Researcher: The target is a DUF3244 domain-containing protein from Flavobacteriaceae, and the binder is a nanobody. Both chains are numbered sequentially.

Target sequence: MKFIVLLISLVTLLSCSRATEIIIDQALPGFKTLDIGIKNNTNTKFLRTEIVTSNGNLVFQQIEPNSYSNFYEISAIYSEVEITVQTANGYYSFLPSSYGEDTKVTQGNYYFEVSIEIPGNNLVVTRKSF

Starting nanobody: ELQLVESGGGLVQAGGSLTVSCAASGRPISELAAGWSRQAPGKERELVAGIYSDGVTKYADSVKGRFTISRDNAKNTLYLQMNSLKPEDTAMYYCAARVVGIPGGEPTNPVVYWGQGTQVTVSG

Predicted complex (target, then binder):
């Protein structure tokens, strides 16, 4: 810890962030990371949000309007997934139209941007990268 | 901020077993991709085992079948059970985890946090 923390601190003070990121990534070269979160793209608080995965549901705590959730680091996800959102005004869902294996990803930084479609109980969901 | 503290290292005879632990604080380990890397003197650090938040595991070929990564979400602790130990497993073992932060309300590229390491020495 001390040696590694000291090197990271010195590098951030003396060098560009690219060099630090390269060192950190090389420390875990065979461990691909897929980061998944939710962007609440509404003016309504999400009281409970769930993403259905093959290994169980990802449950997100309250997500403030126009804000991001915490992120989960999982092994794989499709471009479209079932998402449910509970608000003070009701229960909303998005059901994917297809499950193509060619839309499955196993690494990268993503969030699902979620809006509520009016009228009805549908969500508009778009997977975005960051 | 996430902190990781390893424990459980020591001296063990070849063929023996040892479990090392990594206590996490500051973030729930259930949300993270976390794992163990090791570094022997004069060698590069290498990934040994990893576990995703959805429970999927990965192992280096050199430890497959002998080592088992696990976690206890209630204790916020990551484990590495090492069986059939060999002298070439002698190394400093480091716990690591990747974290997406949200500074200023926007997500960042993940950052890796490391523990201090715990020494495992296999004699014989």
């Amino acid at each position: 810890m001390k040696f590694i923390v000291l090197l990271i601190s010195l590098v951030t003070l003396l060098s560009c962030s690219r060099a630090t990121e390269i060192i950190i990534d090389q420390a875990l070269p065979g461990f691909k990371t897929l980061d998944i979160g939710i962007k609440n793209n509404t003016n309504t608080k999400f009281l409970r949000t769930e993403i259905v995965t093959s290994n169980g549901n990802l449950v997100f705590q309250q997500i403030e309007p126009n804000s991001y959730s915490n992120f989960y680091e999982i092994s794989a996800i499709y471009s479209e997934v079932e998402i449910t959102v509970q608000t003070a005004n009701g229960y909303y869902s998005f059901l994917p139209s297809s499950y193509g294996e060619d839309t499955k990803v196993t690494q990268g930084n993503y969030y699902f941007e979620v809006s509520i479609e009016i009228p009805g109980n549908n969500l508009v969901v778009t997977r975005k990268s960051f | 901020e996430l902190q990781l503290v390893e424990s459980g290292g020591g001296l063990v005879q070849a063929g023996g077993s040892l479990t090392v632990s990594c206590a996490a604080s500051g973030r729930p380990i259930s949300e993270l991709a976390a794992g163990w890397s090791r570094q022997a003197p004069g060698k590069e650090r290498e990934l040994v085992a990893g576990i995703y938040s959805d429970g999927v595991t990965k192992y280096a070929d050199s430890v497959k079948g002998r080592f088992t990564i696990s976690r206890d979400n209630a204790k916020n602790t990551l484990y590495l059970q090492m069986n059939s130990l060999k002298p070439e497993d002698t190394a400093m073992y480091y716990c690591a985890a990747r974290v997406v932060g949200i500074p200023g309300g926007e997500p960042t590229n993940p950052v890796v946090y490391w523990g201090q390491g715990t020494q495992v020495t296999v004699s014989g």

What does the site look like?

Modeller: It combines the target's aromatic F31, Y68, F71 and F130 with a loop through E73, I74 and S75, and a helix ending near A27. All structures and outcomes here are computed, not measured. Each trial is compared with the reference, the best design so far.

Researcher: Does E106D, in CDR3, hurt or help binding?

Modeller: It hurts, in the prediction. The binder's E106 rests against target Y68 and hydrogen-bonds to it, whereas the variant has no reliable pose. Aspartate keeps the charge but is a carbon shorter, so reach may matter.

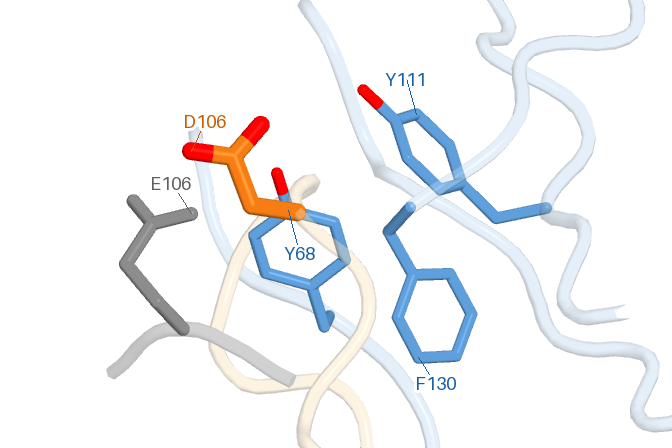
E106D laid onto the reference pose, with the old side chain gray, the new one orange and target Y68, Y111 and F130 blue. Dashes in these pictures mark polar contacts in a single prediction; the description keeps to bonds found in a majority of the models.

Researcher: I need a binder at least as good as the reference. Does D54Q, in CDR2, clear that bar?

Modeller: Yes, it is predicted to match it. The binder's D54 touches target I74 and hydrogen-bonds to S75. Glutamine keeps I74, meets target N55 and L58, and bonds instead to T53 and the G56 backbone. Binder V56 loses target S75, and binder N109 loses its hydrogen bond. The trade appears even, and the reference stays.

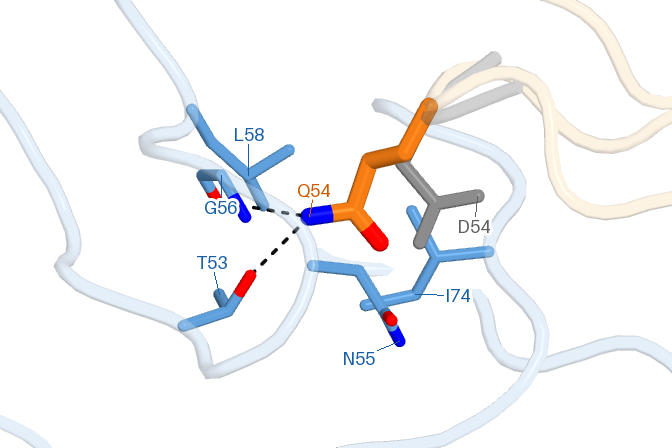
D54Q, with the old binder laid onto the new pose, beside target T53, N55, G56, L58 and I74.

Researcher: Does V56L weaken or strengthen the association?

Modeller: Neither, as modelled. Either side chain at this CDR2 position lies against target S75, so the extra carbon seems to add little. Framework L47 loses target F31, and the mutation is not kept.

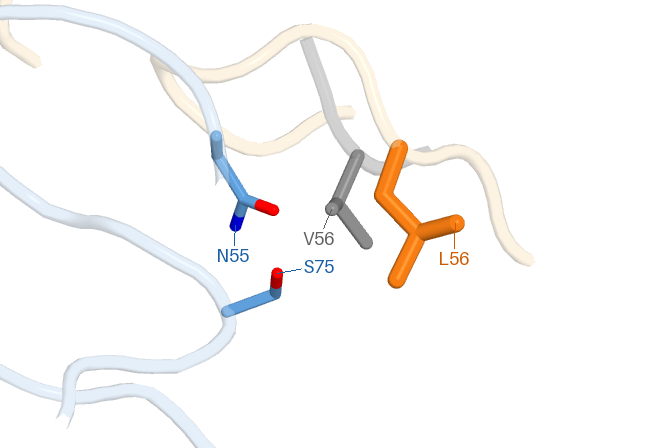
V56L beside target N55 and S75.

Researcher: Suppose someone swaps in S53N. Is that an upgrade?

Modeller: No, a predicted downgrade. This CDR2 residue keeps its hydrogen bonds to the backbone of target E73 and adds packing on Y72 and E73. In CDR3, R98 gains target E73 and I102 gains N70, but target Y68 loses its contact with I102 and its hydrogen bond with E106. Those distant losses may outweigh the gains.

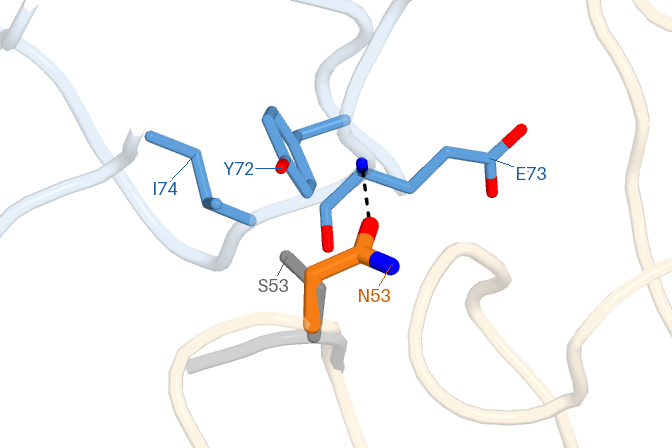
S53N beside target Y72, E73 and I74.

Researcher: Does V100Q help or hurt?

Modeller: It hurts predicted binding badly. V100, in CDR3, sits against target D35, F71 and F130, and the variant cannot be placed with confidence. A longer, polar side chain probably suits that largely aromatic spot poorly.

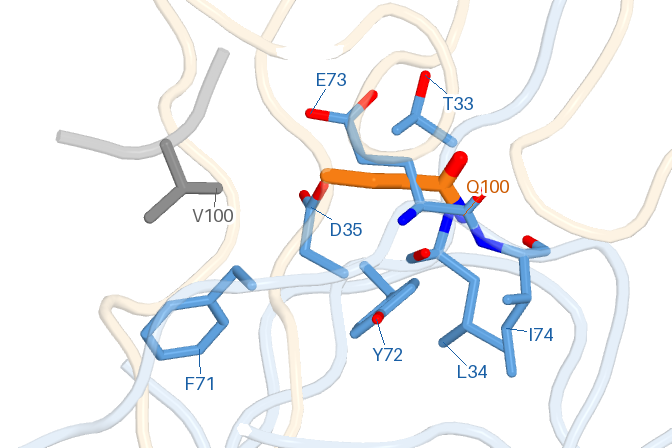
V100Q laid onto the reference pose, near target T33, D35, F71 and E73.

Researcher: Is N109P at least as good as the reference?

Modeller: Yes, it is predicted to surpass it and becomes the new reference. The binder's N109, in CDR3, hydrogen-bonds to the target's own N109. Proline only grazes that residue and target F130, while binder I102 loses target F71. The contacts don't explain the gain, though proline may steady the loop by restricting its backbone.

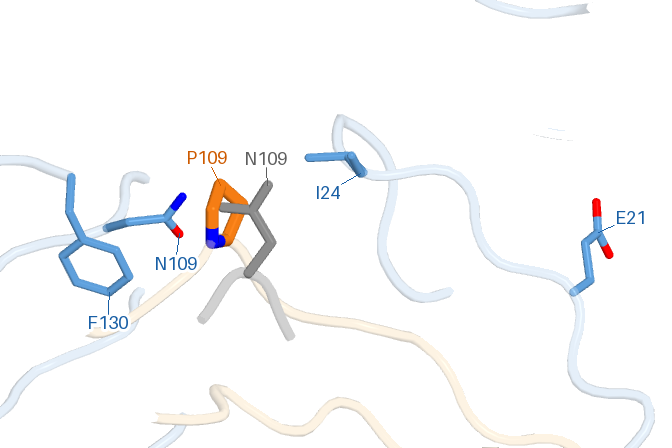
Binder N109P beside target E21, I24, N109 and F130.

Researcher: With that carried forward, does I102W weaken or strengthen the association?

Modeller: It weakens the computed association. I102, in CDR3, leans on target Y68, while tryptophan finds no lasting contact. Its double ring may be too bulky to take isoleucine's place.

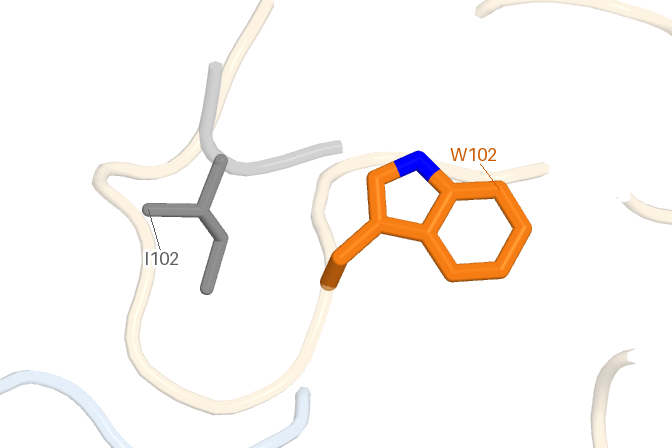
I102W, with the old binder laid onto the new pose and no target residue near enough to draw.

Researcher: Would A33K+I51D be an upgrade?

Modeller: No, a modelled downgrade. In CDR1, A33 touches target F31, whereas lysine lies against E73. In CDR2, I51 brushes F31, and aspartate holds no steady contact. Binder Y52 trades target F31 and K32 for E73, binder S53 gains target Y72, and binder E31 loses its backbone bond to E73. Placing charges near the nonpolar F31 may be the cost, but this trial cannot separate the mutations.

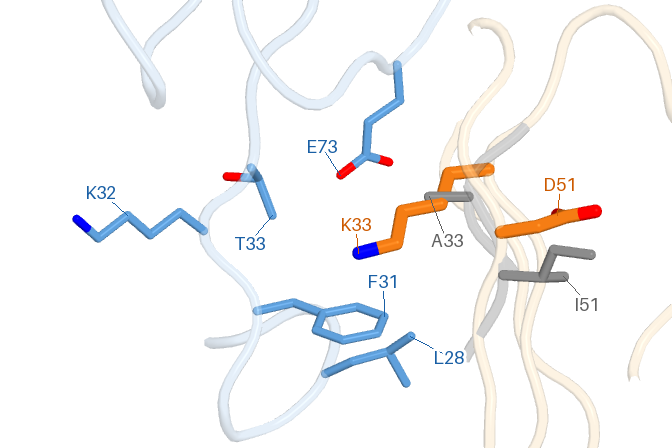
A33K+I51D beside target L28, F31, K32, T33 and E73.

Researcher: Does D54V+P107L hurt or help?

Modeller: It is predicted to hurt greatly, leaving no trustworthy pose. Valine cannot make the side-chain hydrogen bonds that binder D54 offers target S75. Leucine replaces a rigid CDR3 proline nestled among target Y68, F71, Y111 and F130. Either change, or both, could be responsible.

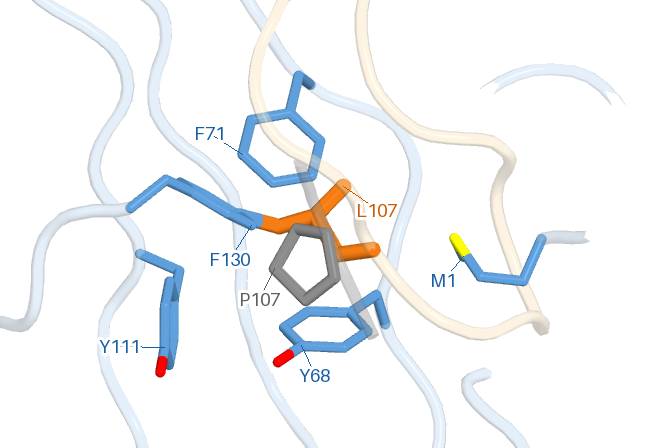
P107L beside target Y68, F71, Y111 and F130.

Researcher: Does Y52V meet the standard of the reference?

Modeller: Yes, it matches it in the prediction, without replacing it. The CDR2 tyrosine touches target F31, K32, T33, I74 and S75 and bonds to the K32 backbone. Valine retains F31, I74 and S75, and binder S53 loses a bond to the target's E73 backbone. New packing of binder K58 on target G30 and binder I102 on F71 may compensate.

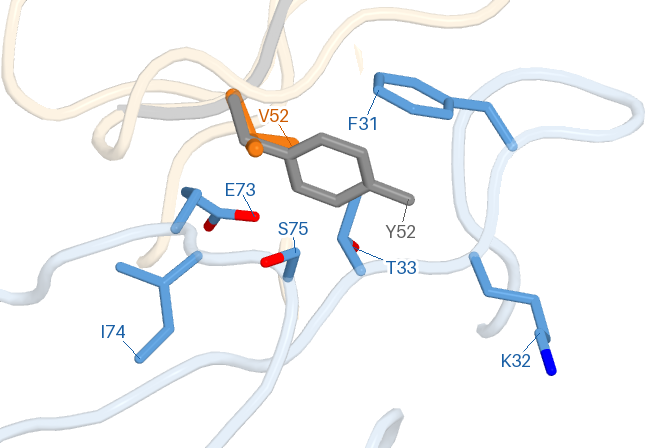
Y52V beside target F31, K32, T33, I74 and S75.

Researcher: Does V100W strengthen or weaken the association?

Modeller: It weakens it sharply, as modelled. Valine's fit against target D35, F71 and F130 gives way to an uncertain pose. Since polar glutamine also fares badly here, size is a likelier shared cause than polarity.

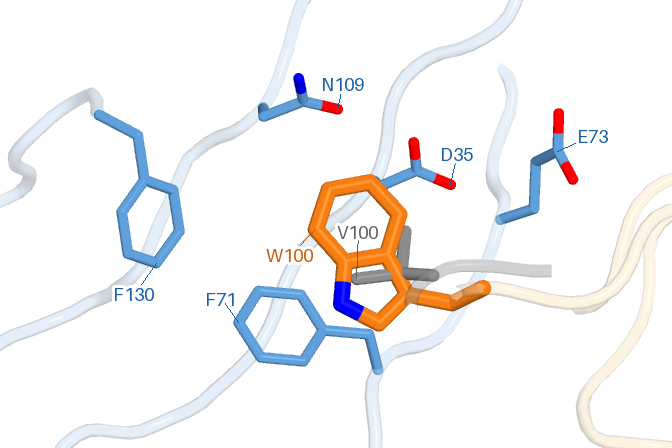
V100W beside target D35, F71, E73, N109 and F130.

Researcher: Suppose P107I goes in. Is that an upgrade?

Modeller: No, a downgrade is expected. Isoleucine keeps target Y68, F71 and F130 but loses Y111, and binder E106 no longer packs against Y68. Proline's ring probably shapes the loop for this aromatic cluster in a way that a nonpolar side chain alone cannot.

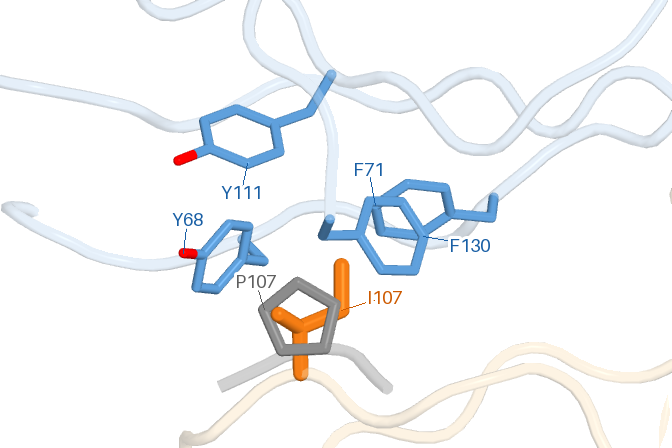
P107I beside target Y68, F71, Y111 and F130.

Researcher: Does D54Y+V100P hurt or help?

Modeller: It helps predicted binding greatly, and this becomes the reference. Tyrosine exchanges aspartate's hydrogen bonds for packing along target E73, I74 and S75. Proline keeps target F71 but gives up D35 and F130. The pose shifts: binder S53 gains hydrogen bonds to target E73, binder Y52 trades K32 and I74 packing for E73, and binder E31 loses its backbone bond to E73. A broad ring in CDR2 and a compact, stiff residue in CDR3 may both contribute, but neither is tested alone.

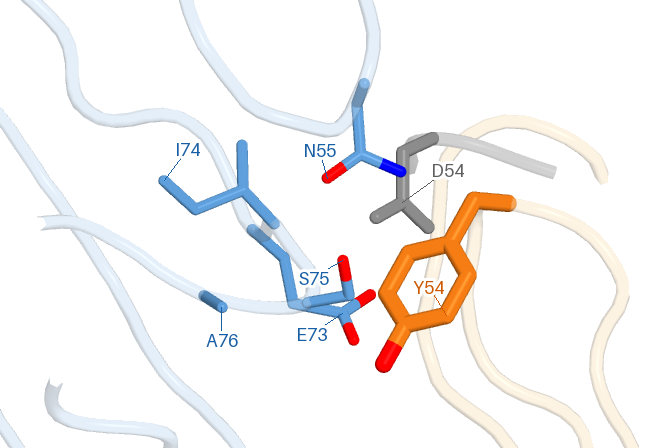
D54Y beside target N55, E73, I74, S75 and A76.

Researcher: Does R98I clear the bar this reference sets?

Modeller: Yes, it is predicted to exceed it, and it is carried forward. Arginine at this CDR3 position touches target T33. Isoleucine instead meets I24 on the target helix, and binder V112 gains the neighbouring I23. A branched nonpolar side chain plausibly suits that greasy surface better than a long, charged one.

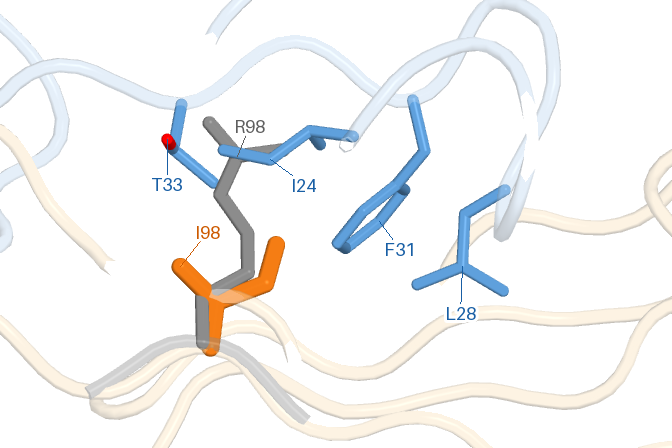
R98I beside target I24, L28, F31 and T33.

Researcher: Does Y52R weaken or strengthen the association?

Modeller: Neither, by prediction, so tyrosine stays. Arginine keeps target F31, E73 and the bond to the K32 backbone, and adds a salt bridge to E73. It loses target T33, which binder I98 picks up, while binder S53 loses a bond to the E73 backbone. The changes seem to cancel.

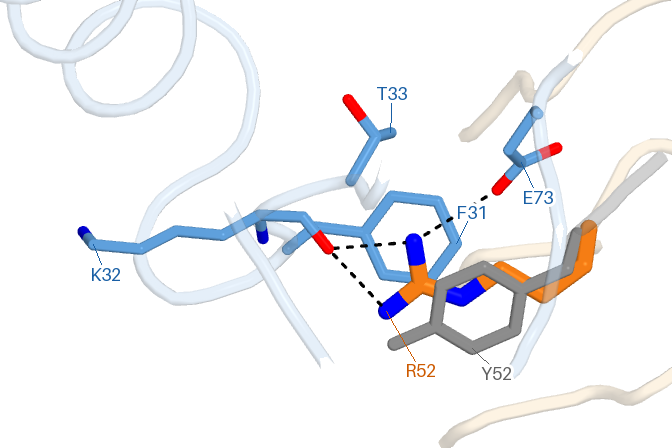
Y52R beside target F31, K32, T33 and E73.

Researcher: Would swapping in P103R be an upgrade?

Modeller: No, a large predicted downgrade. This CDR3 proline rests on target S69 and N70, while arginine finds no stable partner. Binder G101 and G104 lose their backbone bonds to target F71 and Y68, respectively, and F71 touches binder P107 instead of P100. The proline probably holds the surrounding backbone in position.

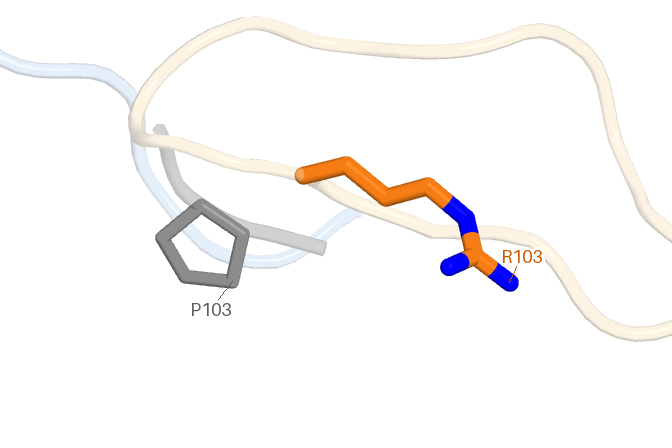
P103R, with the old binder laid onto the new pose and no target residue near enough to draw.

Researcher: Which design is best overall?

Modeller: The one carrying D54Y+R98I+V100P+N109P. It is predicted to bind far better than the start, with a confidently modelled interface.

Its sequence: ELQLVESGGGLVQAGGSLTVSCAASGRPISELAAGWSRQAPGKERELVAGIYSYGVTKYADSVKGRFTISRDNAKNTLYLQMNSLKPEDTAMYYCAAIVPGIPGGEPTPPVVYWGQGTQVTVSG

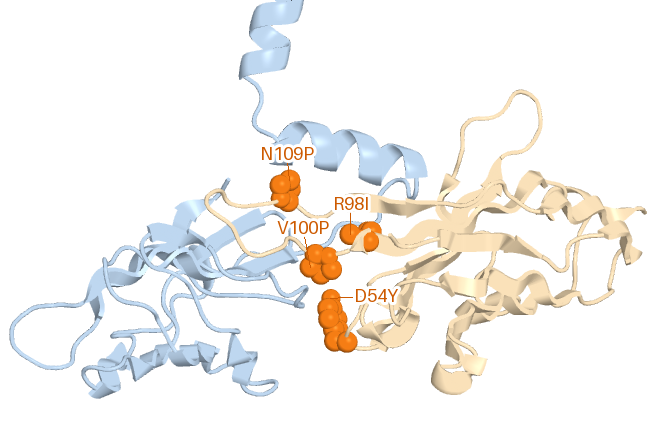
The whole final complex, with the target pale blue, the binder pale orange and the changed side chains as orange spheres.

Researcher: What does this target want from a binder?

Modeller: The predictions favor a proline-rich CDR3 against the target's aromatic patch: P100 on F71, P103 on S69 and N70, and P107 among Y68, Y111 and F130, with binder G101 and G104 supplying backbone hydrogen bonds. They also favor nonpolar cover for the target helix, from binder I98, P109, P110, V112 and W114.

In CDR2, they favor a small hydrogen-bonding serine at 53 against target E73, and tyrosine at 54, at least alongside P100. Binder positions 52 and 56 tolerate the alternatives tried. Avoid long or bulky side chains at binder position 100, tryptophan at 102, shortening E106, replacing P103 or P107, and adding charges at 33 and 51 together, beside target F31.